Biochemist: What surface does this 74-residue minibinder cover on its target, the sulfur reduction protein DsrE from Piscirickettsiaceae?

The target is: MKILLIFNNEPYDGTDITWNGLRLATQLHQDQHEVRIFLMNDAVDLVRDIPTTDQSYDQDLKSIVETLLTEGISIKACGTCMSRCGLHKNKPYLTGVEKSTIKALSDWVTDSDRVINL

The starting binder is: QKASVTEAEVVREIARDAHFRMLLMDVVDNGGEGNTFLLERLTRIMQARMGLSPEAYRELYRILRRLVREVRAQ

Structural biologist: It covers a patch of loops and helices, mainly with its second and third helices. The target offers acidic E10, D13, D42, D45 and D54, basic R48, R84 and K91, and less polar Y12, I50 and C85. Every structure and binding effect we discuss is computed, not measured.

Biochemist: Call the best binder so far the parent sequence. Does the mutation R44E compromise its binding?

Structural biologist: Yes, predicted binding weakens. R44, on binder helix 3, forms a salt bridge with target D42. Glutamate reverses the charge and finds no stable partner.

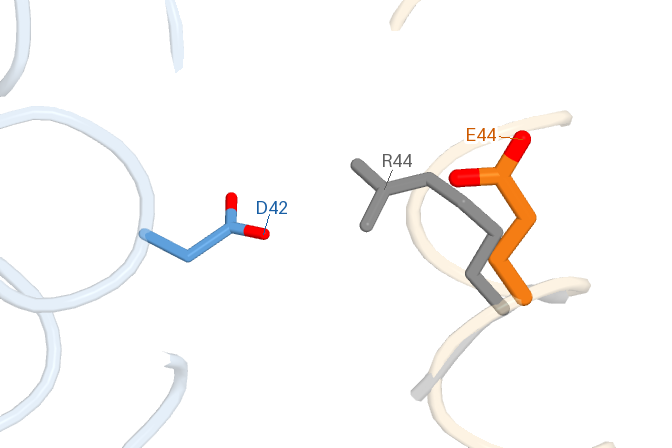
R44E beside target D42, with the old side chain gray, the new one orange and target residues blue. In every panel, a dashed line is a polar contact in that particular model; the text counts only contacts that most of the models share.

Biochemist: Does the H19G variant outperform the parent sequence?

Structural biologist: No, it is predicted to underperform. H19, on binder helix 2, hydrogen-bonds to target E10 and D45 and rests against Y12 and I50. Glycine, lacking a side chain, only grazes I50.

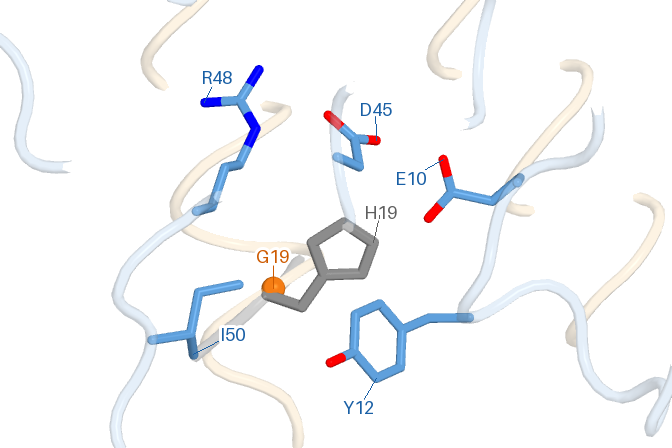
H19G among target E10, Y12, D45 and I50.

Biochemist: Is R41Q likely to make the binder stickier?

Structural biologist: No, likely less sticky. From helix 3, R41 forms salt bridges with target E10, D42 and D45, despite the like charge of target R48 nearby. Shorter, neutral glutamine loses those bridges and merely brushes target D42 and C85.

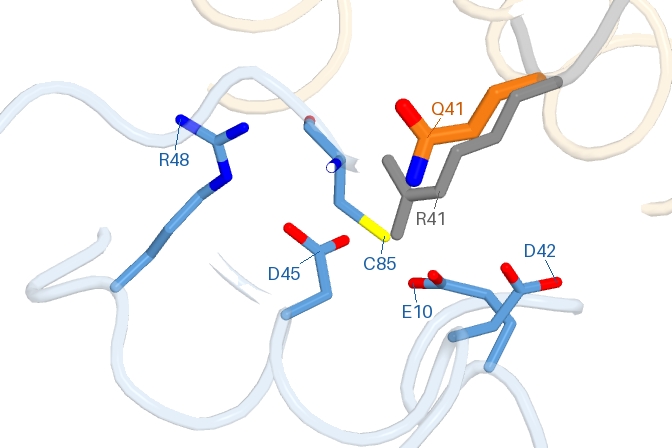
R41Q with target E10, D42, D45 and C85.

Biochemist: Does I45Y compromise binding?

Structural biologist: Yes, according to the prediction. I45, on helix 3, sits against target E10. Tyrosine may be too bulky there, but this variant cannot be placed reliably, so that is a guess.

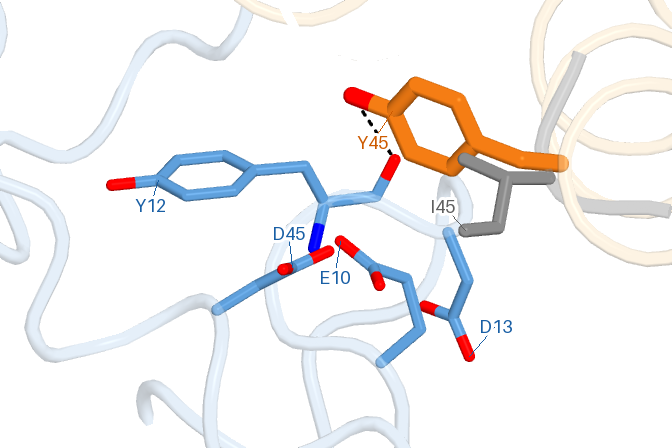
I45Y near target E10, Y12, D13 and D45.

Biochemist: Does D29E+R41V outperform the parent sequence?

Structural biologist: No, it is predicted to fall far short. In the parent sequence, D29 on helix 2 pairs with target K91, and R41 with the acidic cluster. Glutamate keeps its position's charge and valine does not, so I suspect R41V. However, neither mutation is isolated, and the variant's placement is uncertain.

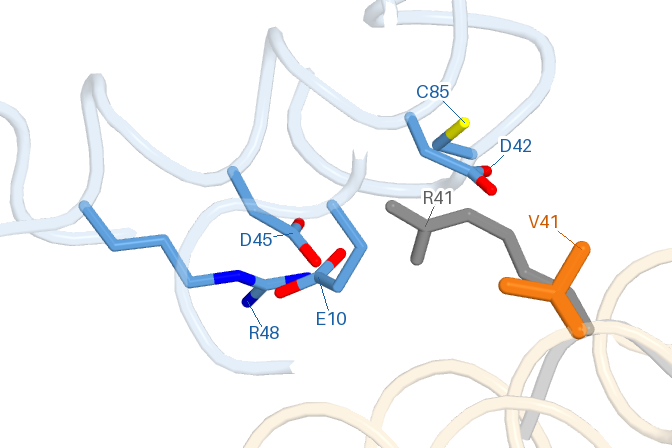
R41V overlaid on the parent sequence's pose, with target E10, D42 and D45.

Biochemist: Is R21K+F37D likely to be stickier?

Structural biologist: No, likely less sticky. On helix 2, lysine loses the salt bridge from R21 to target D54. On helix 3, aspartate trades F37's packing against target R84 for a salt bridge. That new pair apparently cannot cover the losses, though either mutation could be responsible.

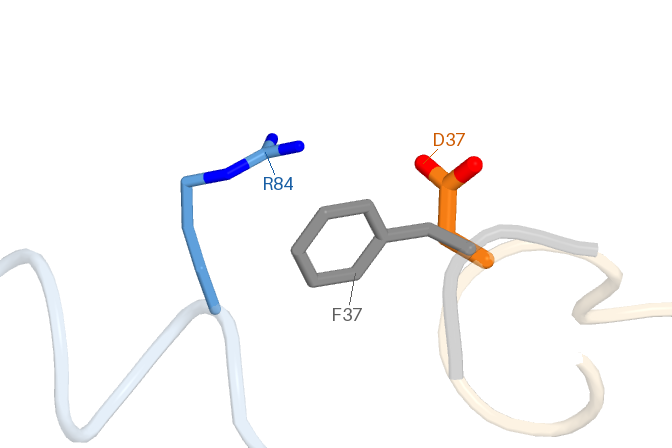
F37D beside target R84.

Biochemist: Does H19I+R41Y compromise binding?

Structural biologist: Yes, the predicted loss is large. Isoleucine cannot make histidine's side-chain hydrogen bonds, and tyrosine lacks arginine's charge, so target E10 and D45 plausibly lose both partners. There is no dependable structure to confirm that or divide the blame.

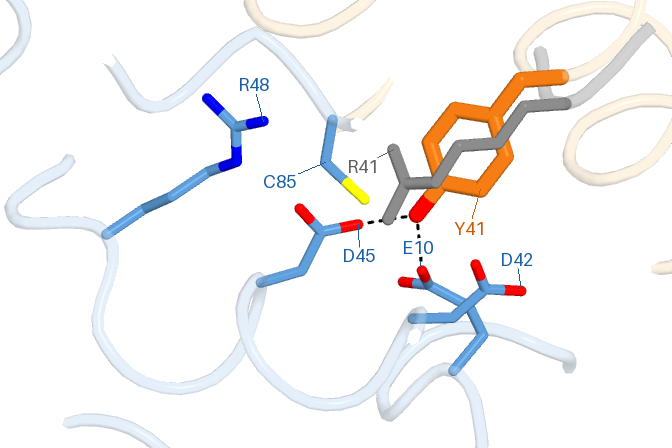
R41Y with target E10, D42, D45 and C85.

Biochemist: Does F37I outperform the parent sequence?

Structural biologist: No, it underperforms in the model. Isoleucine is hydrophobic too, but has no lasting contact with target R84. A flat aromatic ring may reach and cover that arginine better.

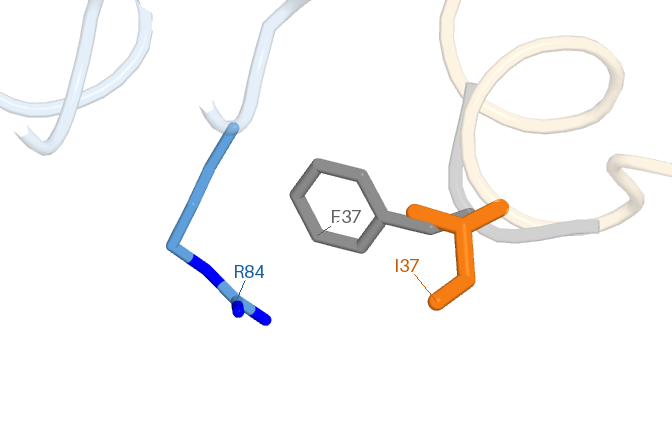
F37I beside target R84.

Biochemist: Is R44V likely to make the binder stickier?

Structural biologist: No, likely less sticky. The bridge to target D42 disappears again, and binder D29 also loses its bridge to target K91. Since valine is neutral, losing arginine seems costly even without added repulsion.

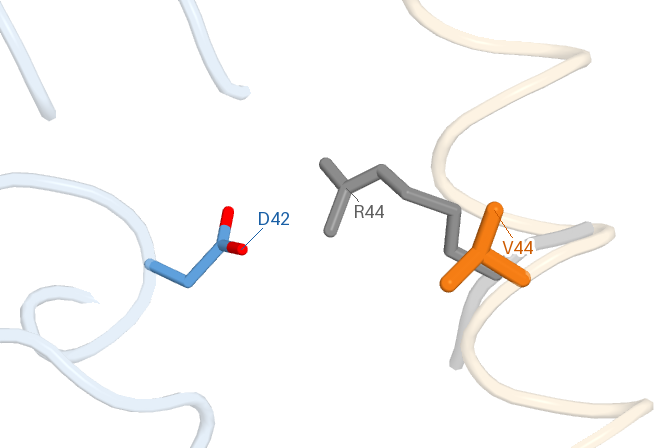
R44V beside target D42.

Biochemist: Does M22E+A48R compromise binding?

Structural biologist: No, it is a predicted improvement, and becomes the parent sequence. On helix 2, M22 lies against target R48 and I50; glutamate keeps the I50 contact and forms a salt bridge with that arginine. On helix 3, A48 touches target D13; the binder's new R48 adds a salt bridge there and reaches target T15. Both mutations complement local charges, so neither gets sole credit. The gain comes although binder D29 again lets go of target K91.

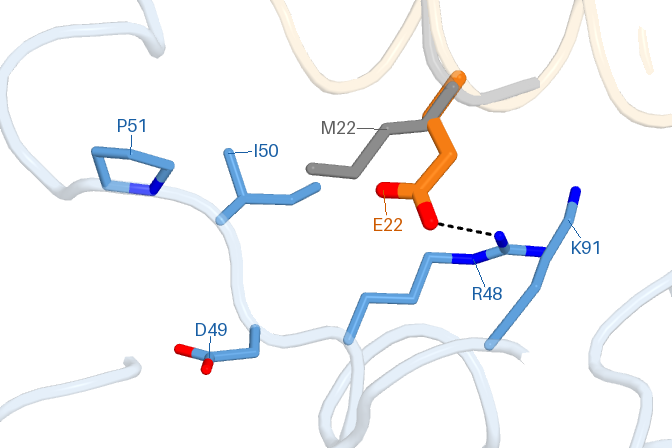
M22E near target R48, I50 and K91.

Biochemist: Does F37Q+R49K outperform this new parent sequence?

Structural biologist: No, they are predicted to perform alike, so the pair is not kept. Glutamine replaces packing against target R84 with a hydrogen bond to its backbone. On helix 3, lysine loses R49's hydrogen bonds to the backbone of target Y12 and D13, but touches D13 and G14 and still bonds to S56.

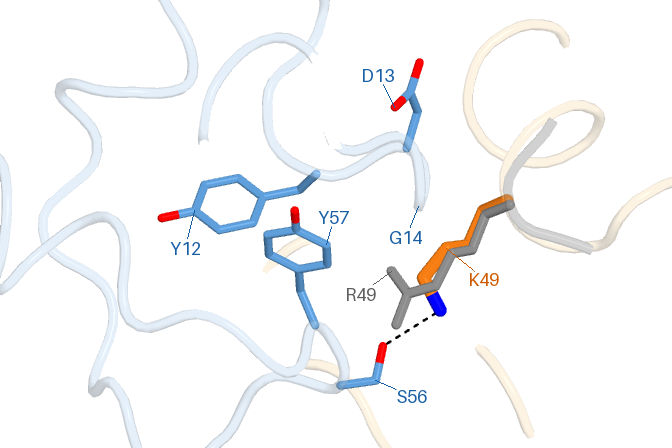
R49K among target Y12, D13, G14 and S56.

Biochemist: Is H19L likely to be stickier?

Structural biologist: No, likely unchanged, and histidine stays. Leucine gives up the hydrogen bond to target E10 but still nestles against Y12, D45 and I50. Set beside glycine, this suggests that filling the space matters more than that bond.

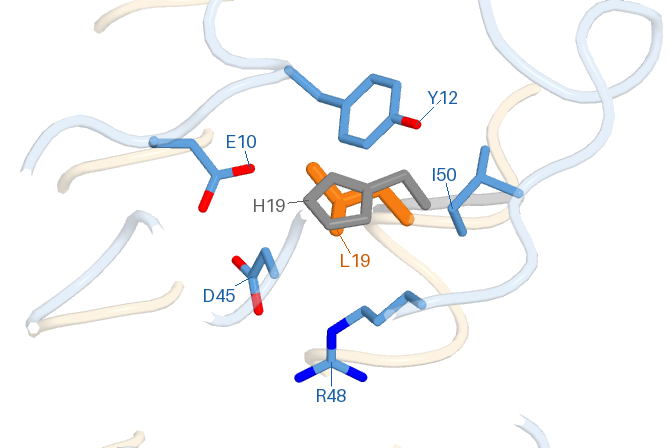
H19L among target E10, Y12, D45 and I50.

Biochemist: Does R49K alone compromise binding?

Structural biologist: No, predicted binding improves, and it is carried forward. Lysine keeps the contacts with target D13 and S56, this time including the backbone bond to D13, and loses the bond to Y12. Those contacts don't explain the gain. The result does suggest that F37Q cancels the benefit when the two are combined.

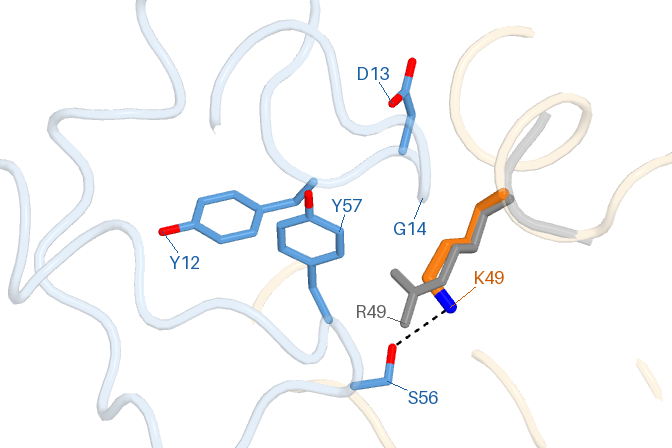
R49K with target Y12, D13 and S56.

Biochemist: Does R44L outperform the updated parent sequence?

Structural biologist: No, it is expected to underperform. Like glutamate and valine, leucine forfeits the salt bridge to target D42 and makes no steady contact in exchange.

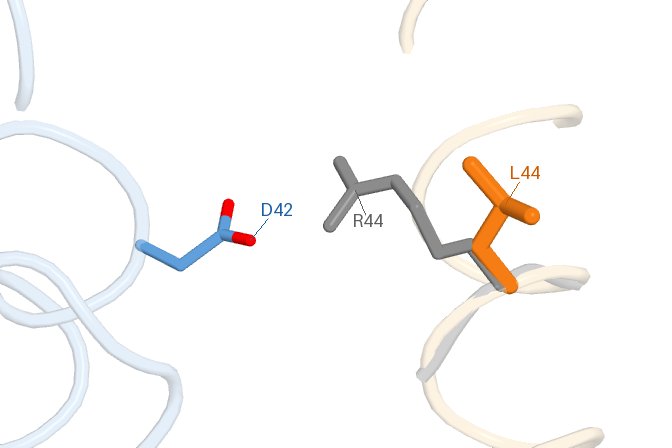
R44L beside target D42.

Biochemist: Is A18I+L38F likely to make the binder stickier?

Structural biologist: No, likely unchanged, so neither is kept. On helix 2, isoleucine retains A18's packing and backbone bond with target D54 and adds I50 and P51. On helix 3, phenylalanine extends L38's contact with target C85 to R84 and G86. Losses elsewhere may offset this, including the hydrogen bonds from binder H19 to target E10 and from binder D17 to the backbone of target S56.

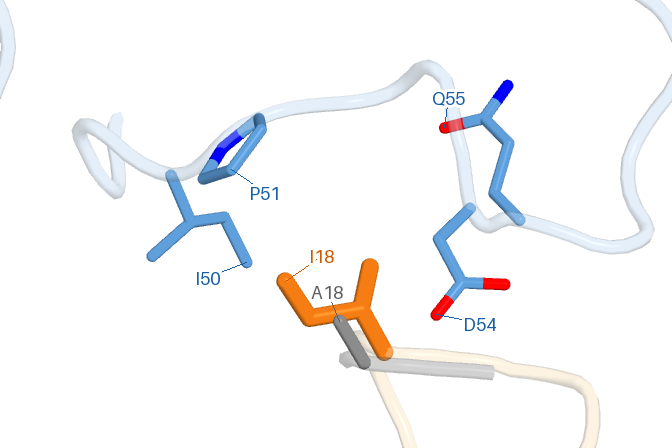
A18I near target I50, P51, D54 and Q55.

Biochemist: Does H19F compromise binding?

Structural biologist: No, it is a computed improvement, and it is kept. Phenylalanine gives up the hydrogen bond to target E10 but lies against target E10 and R48 as well as Y12, D45 and I50. With glycine worse and leucine level, a broad nonpolar ring seems to fill this site best.

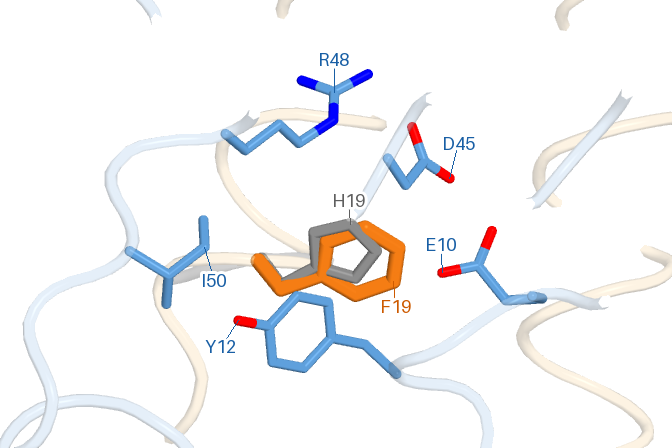
H19F among target E10, Y12, D45, R48 and I50.

Biochemist: Which design is best overall?

Structural biologist: The one carrying H19F+M22E+A48R+R49K. It is predicted to bind far better than the starting binder, and its interface is modelled with confidence.

Its sequence is: QKASVTEAEVVREIARDAFFRELLMDVVDNGGEGNTFLLERLTRIMQRKMGLSPEAYRELYRILRRLVREVRAQ

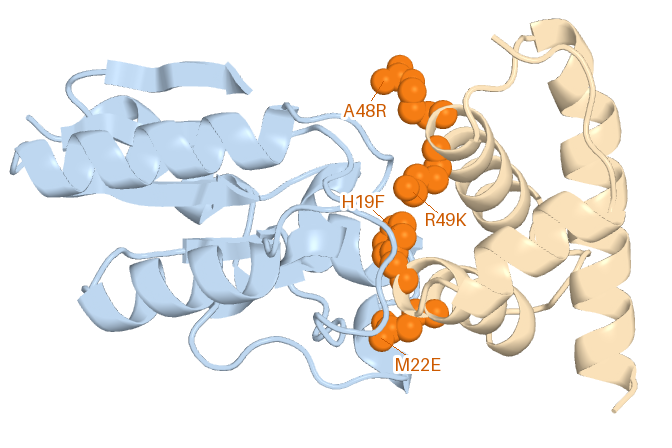
The whole final complex, with the target pale blue, the binder pale orange and the side chains of H19F+M22E+A48R+R49K as orange spheres.

Biochemist: So what does this target want from a binder?

Structural biologist: The predictions favor arginines at binder positions 41 and 44, facing the target's acidic cluster of E10, D42 and D45. They favor phenylalanine at 19, against target Y12 and I50, and at 37, against target R84. Lysine is preferred to arginine at binder position 49. Binder E22 and R48 are favored as a pair, opposite target R48 and D13, although the final model shows packing rather than a salt bridge at D13. Binder R21 and D26 supply further salt bridges whose individual worth is untested.

The predictions argue against removing the positive charge at binder position 41 or 44, emptying 19, replacing the ring at 37, or putting tyrosine in place of I45. Extra bulk at 18 and 38 together adds contact without improving expected binding.